Substitutions in a minibinder against an arginase-family hydrolase

The binder covers a helical stretch of the target and a nearby loop, a surface that mixes exposed hydrophobic side chains with polar and charged ones. The target is an arginase/agmatinase/formiminoglutamate hydrolase family protein from Bacillota, possibly a single domain of it. All structures and outcomes described here are computed, and none comes from an assay.

Target sequence: MSKTVRLIYPDYQSRGLDTYYLGSKLMSCIIPKNAEQETLTVQIDPPGTKEYEVTDGIYARETVETNIIQGGKLLEDAAPDRVITIGGNCLVSQAPFDYLHGKYDNVGIIWIDAHPDVSTPADGYPYAHAMVLGNLLGGGDEKLSGLMKSPKFKP

Starting binder sequence: LSNRRREHRTLRYSARLTAAEVIRKARAVAEQLKERDGASVTAASMRRDADGRWVVEIDMLVR

The 63-residue binder sets its first helix and its second and third strands against the target's helical residues from D18 to I30, and also reaches the loop beginning at P46. Every substitution is in the binder, and each trial is compared with the parent, the best design up to that point.

Trial 1. K34H, S40W, T42W and M46V alter a helix lysine salt-bridged to target D18 and three residues of the second strand, which rest on target P47, P46, and L26 and I30, respectively. Computed binding goes down sharply. No reliable pose emerges; the lost charge, added bulk and shortened methionine could each contribute.

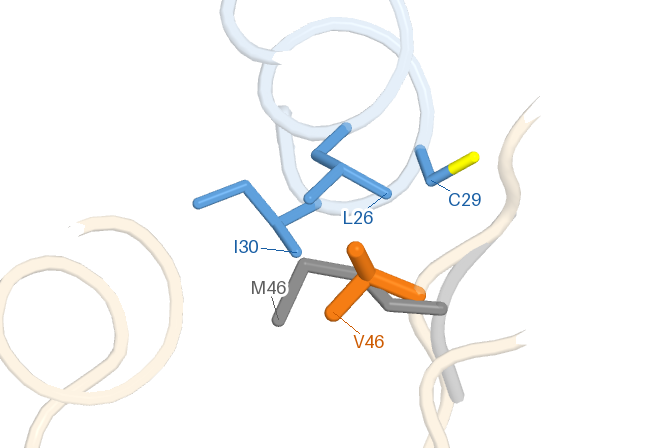
M46V laid onto the parent's pose near target L26, C29 and I30, with the old side chain gray, the new one orange and target residues blue. Throughout, dashed lines are the polar contacts of just the one model drawn; the discussion ignores those that don't recur across predictions.

Trial 2. T42F alone replaces the strand threonine lying against target P46. Predicted binding is essentially unchanged. The ring only grazes target Y21, P46 and P47, so it probably buries little surface. Binder L61 gains contact with target G48, while binder I58 leaves target L22.

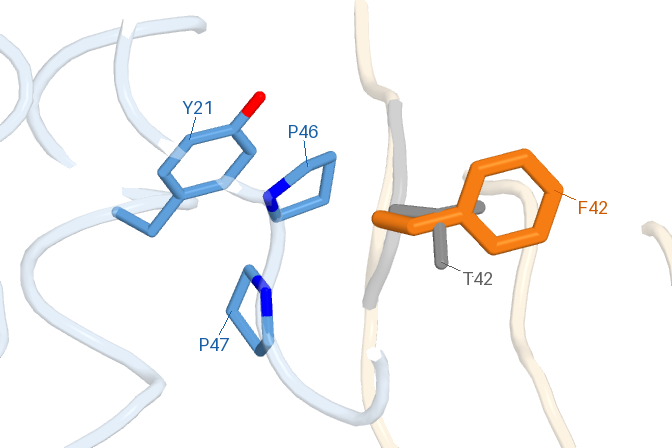
T42F with target Y21, P46 and P47.

Trial 3. R63K changes the binder's C-terminal residue, which has no lasting contact with the target. The calculation is indifferent. Lysine keeps the charge and likewise finds no steady partner.

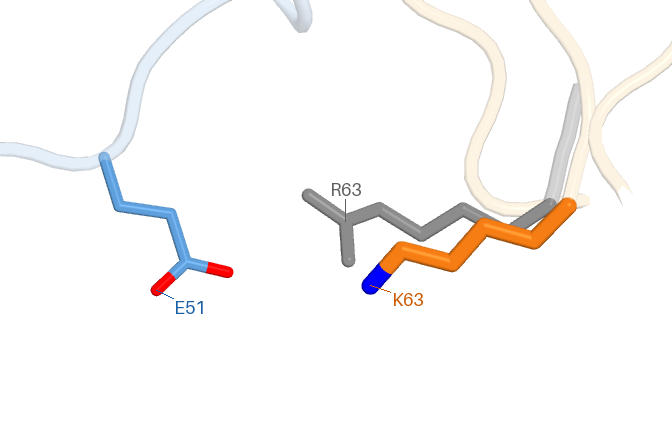
R63K with target E51.

Trial 4. S45T adds a methyl group to a second-strand serine that brushes target L26 and C29. Computed binding stays level. Threonine settles against C29, apparently too small a gain to matter.

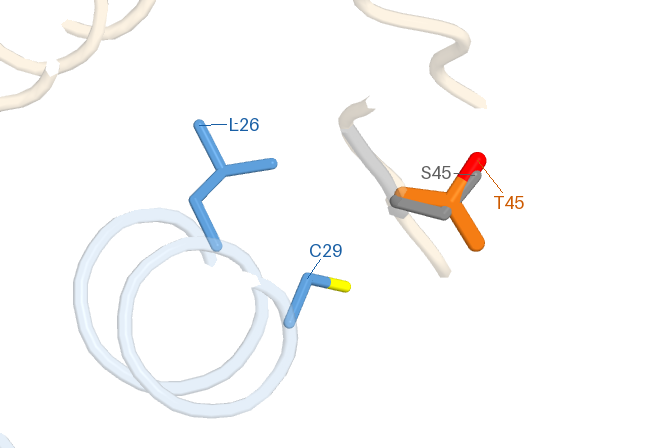
S45T with target L26 and C29.

Trial 5. L1E, I23L, A26Y and V41Y come together. In the helix, I23 lies on target L26 and M27, and A26 grazes L22 and L26; strand residue V41 rests on target L22, and terminal L1 skims G48 and T49. The set is strongly disfavored by the calculation. The complex cannot be placed with confidence, perhaps because two tyrosines crowd the space around L22, though no substitution is isolated.

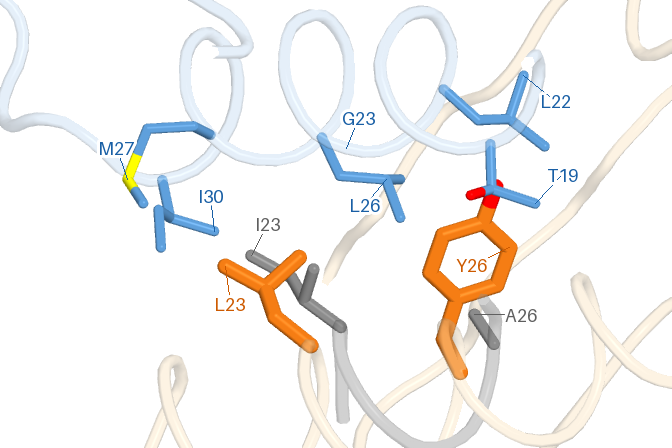
I23L and A26Y with target L22, L26, M27 and neighboring residues.

Trial 6. A30L enlarges a helix alanine in slight contact with target T19 and L22. Predicted binding holds steady. Leucine meets target D18 and L22, and binder V41 reaches Y21, but binder R27 trades its packing on T19 and L22 for another hydrogen bond to T19. Gains and losses may cancel.

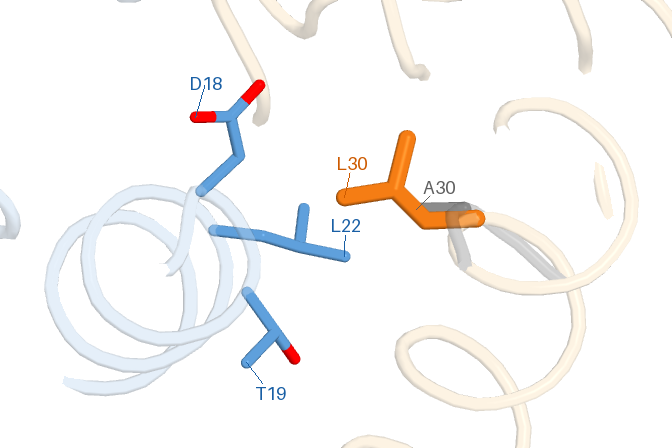
A30L with target D18, T19 and L22.

Trial 7. R4N, A19L, I23K and R27S replace two arginines, hydrogen-bonded to the target backbone at G48 and T19 respectively, and two helix residues covering target I30, L26 and M27. They are predicted to weaken binding greatly. No dependable pose remains. A charged lysine on the hydrophobic patch is one plausible cause among several.

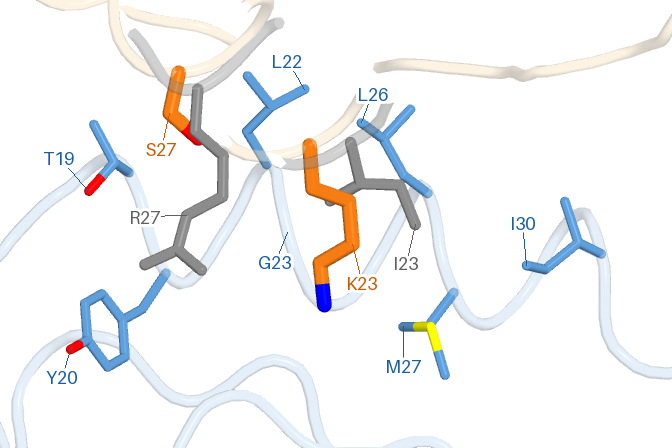
I23K and R27S with target T19, L22, L26, M27 and their neighbors.

Trial 8. E31P puts proline in place of a helix glutamate resting on target T19. The calculation favors neither version. Proline makes no steady contact, while binder R27 again exchanges packing for hydrogen bonding to T19. The glutamate's contact seems dispensable.

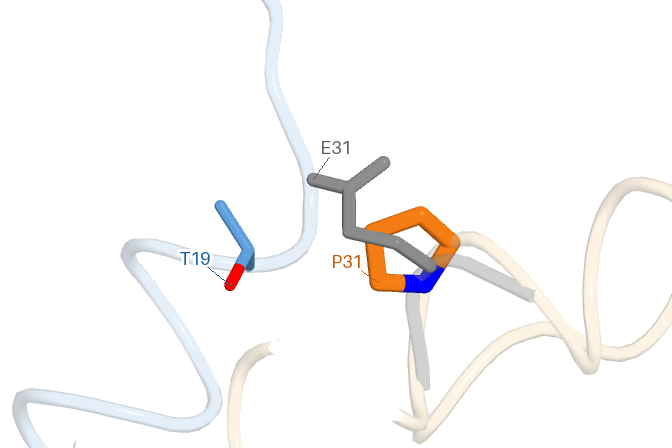
E31P with target T19.

Trial 9. S40T adds a branch to the strand serine that sits against target P47. Computed binding goes down. Without a trustworthy pose the cause is uncertain, but there may be room for only a very small side chain, which would also fit the tryptophan in trial 1.

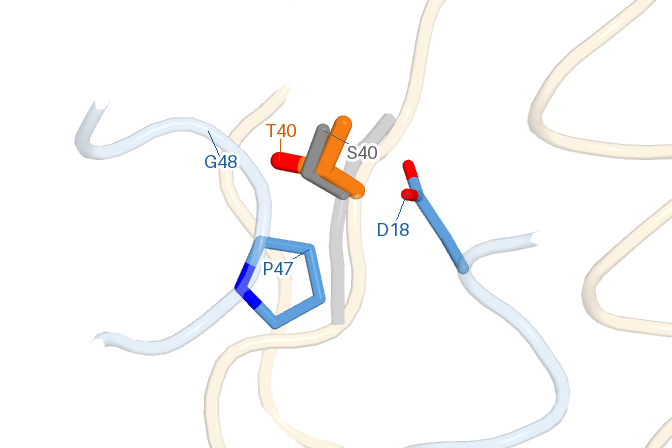
S40T with target D18, P47 and G48.

Trial 10. K34E reverses the charge of the helix lysine paired with target D18. This single substitution is heavily disfavored by the calculation. The model finds no convincing pose, most likely because a salt bridge gives way to repulsion between carboxylates.

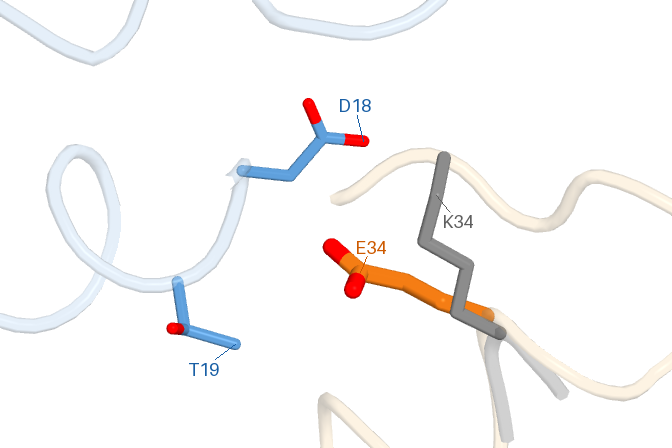
K34E laid onto the parent's pose, with target D18 and T19.

Trial 11. R4K, I23T, A44V and M46S alter the arginine bonded to target G48 and three residues gathered on target L26, with I23 also covering M27 and M46 covering I30. Computed binding falls steeply. No pose is well defined. Small hydroxyl side chains plausibly cover this hydrophobic surface poorly, although the other two substitutions may share the cost.

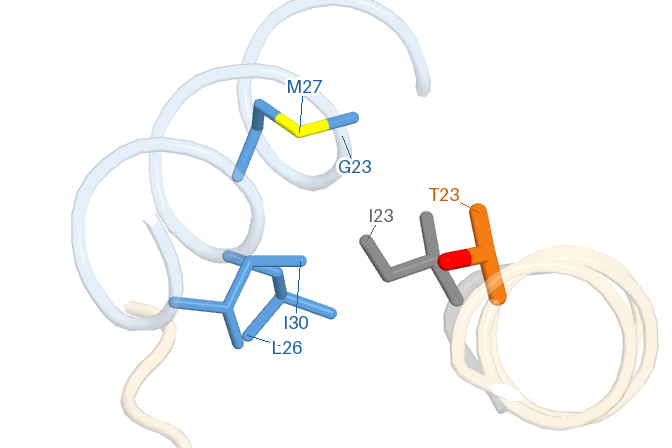
I23T laid onto the parent's pose, with target G23, L26, M27 and I30.

Trial 12. R27Q replaces the helix arginine that hydrogen-bonds to the backbone of target T19 and lies across T19, L22 and G23. It is predicted to strengthen binding, and the variant becomes the parent. Glutamine keeps the backbone bond and the L22 contact and adds a hydrogen bond to T19, while binder I58 loses touch with L22. Arginine gained a similar bond without predicted benefit in trials 6 and 8, so the advantage may lie in a shorter, neutral amide that bonds and packs at once.

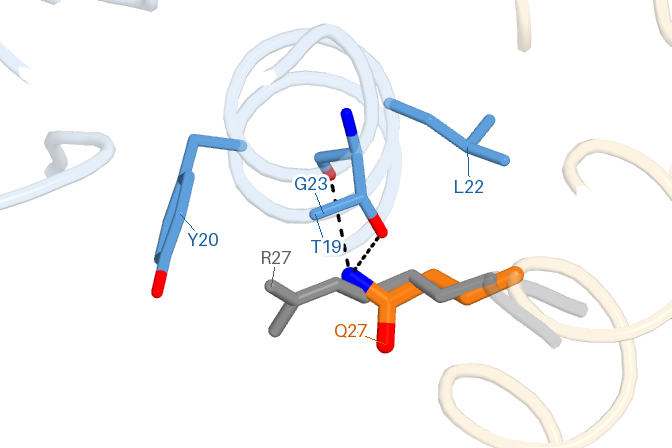
R27Q with target T19, Y20, L22 and G23.

Trial 13. R4L, Q27G, K34R and L61I change the residues bonded to target G48, T19 and D18, along with a third-strand leucine skimming G48 and T49. The calculation disfavors them by a wide margin. L4 loses its hold, G27 scarcely meets T19 and L22, and R34 brushes D18 without a salt bridge. Binder I61 and R63 engage G48, but probably cannot offset the lost polar anchors.

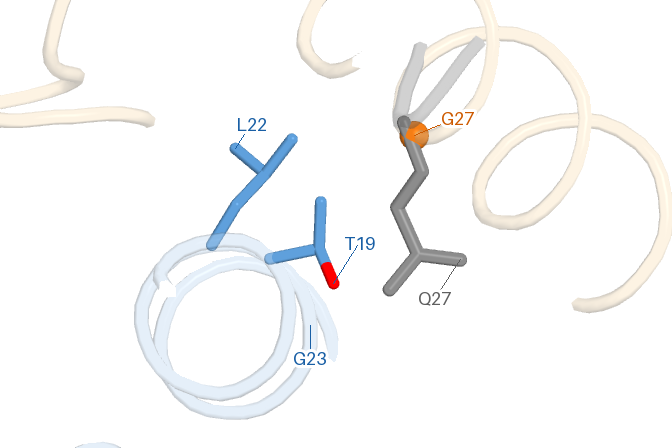
Q27G with target T19, L22 and G23.

Trial 14. L61I is tried alone, at the strand position lightly touching target G48 and T49. Computed binding hardly moves. Isoleucine just reaches T49, which suggests that the loss in trial 13 stems from the other substitutions.

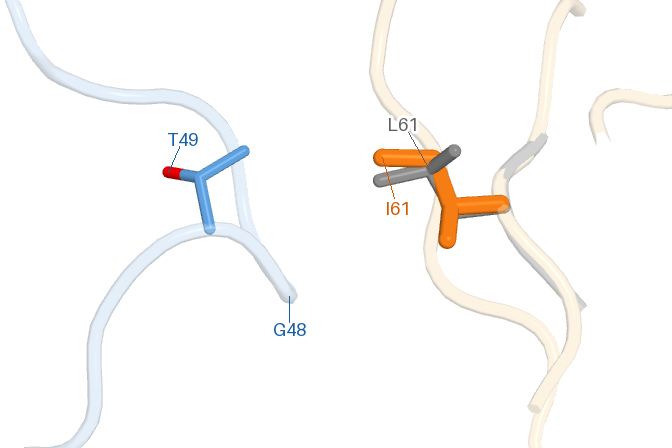
L61I with target G48 and T49.

Trial 15. I23L, K34D, V41I and L61M change the residues facing target L26 and M27, D18, L22, and the G48 loop, respectively. A large weakening of binding is predicted. No credible pose is found. By analogy with K34E, aspartate opposite D18 could suffice, leaving the conservative substitutions unresolved.

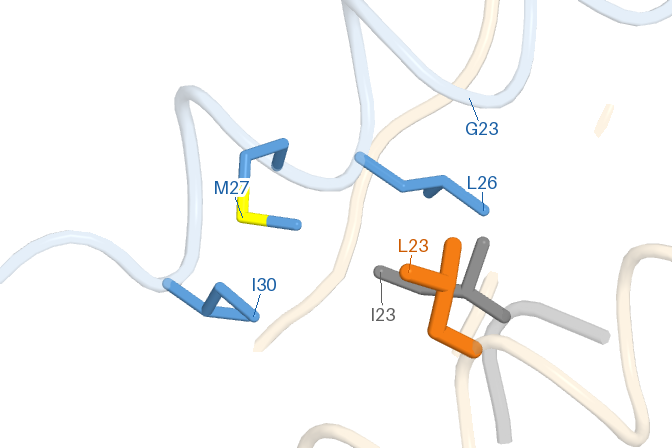
I23L with target G23, L26, M27 and I30.

Trial 16. S2P, A43D, S45T and I58L affect one loop and three strand positions, of which only S45 touches the target, lightly, at L26 and C29. Computed binding goes up, and all four pass into the new parent. D43 forms a salt bridge with target K25, T45 stays in light contact, and P2 remains free. L58 grazes target L22, which binder V41 no longer packs against. The charge pair is an attractive explanation, but it is not tested alone.

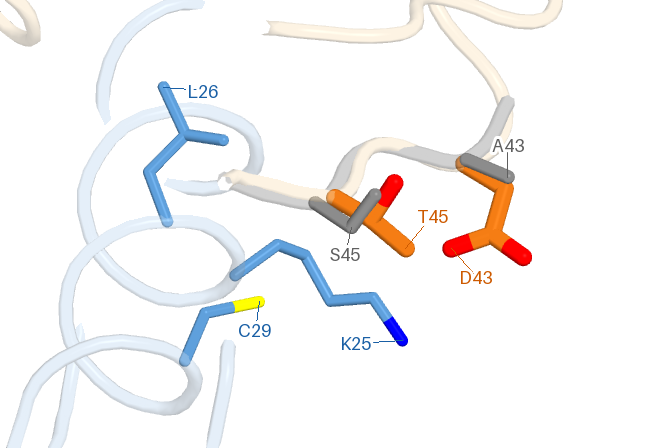
S45T and A43D with target K25, L26 and C29.

Trial 17. L1H, E31Y, K34N and A44W replace a terminal leucine now resting on target E51, a helix glutamate grazing T19, the lysine paired with D18, and a strand alanine against L26. The combination is markedly disfavored by the calculation. It yields no secure pose. Asparagine cannot form the salt bridge and tryptophan may not fit against L26, but their effects are not separated.

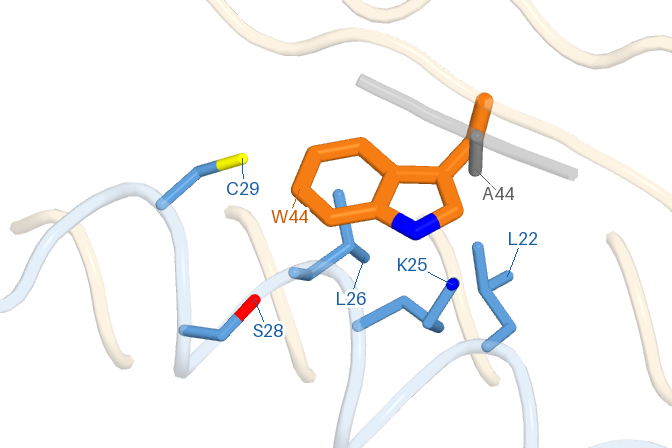
A44W with target L22, K25, L26, S28 and C29.

The best design is that of trial 16, carrying S2P, R27Q, A43D, S45T and I58L. Its interface is modelled with confidence, and it is predicted to bind far better than the starting binder.

Final binder sequence: LPNRRREHRTLRYSARLTAAEVIRKAQAVAEQLKERDGASVTDATMRRDADGRWVVELDMLVR

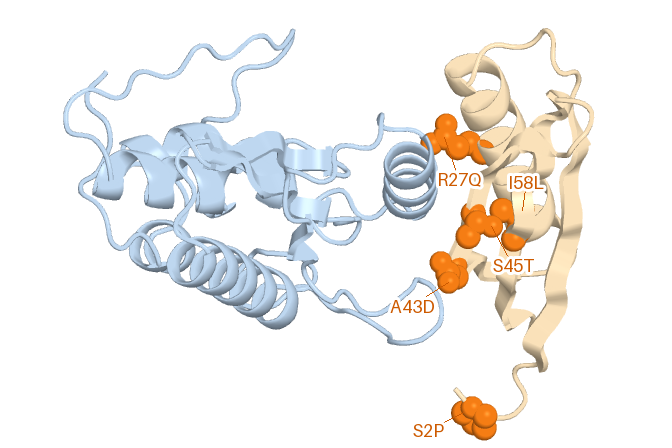
The final complex, with the target pale blue, the binder pale orange and side chains that differ from the start as orange spheres.

The predictions favor a hydrophobic center bordered by matched polar groups. Binder I23, A44, M46 and V56 cover target L26, with I23 extending to M27 and M46 to I30. Keeping these nonpolar, and position 44 small, looks prudent, although they were never varied singly. At the edge, the clearest preferences are lysine at binder 34 opposite target D18, glutamine at 27 against T19 and L22, and serine at 40 beside P47. Aspartate at 43, facing target K25, has support only as part of a set. Binder R4 bonds to target G48, L1 rests on E51, and T42 lies on P46 while its backbone bonds to Y21. Positions 30, 31, 42, 45, 61 and 63 each tolerate the single substitution tried, without predicted gain. The calculations argue against an acid facing D18, added bulk at position 40 and, less directly, polar side chains over the L26 patch.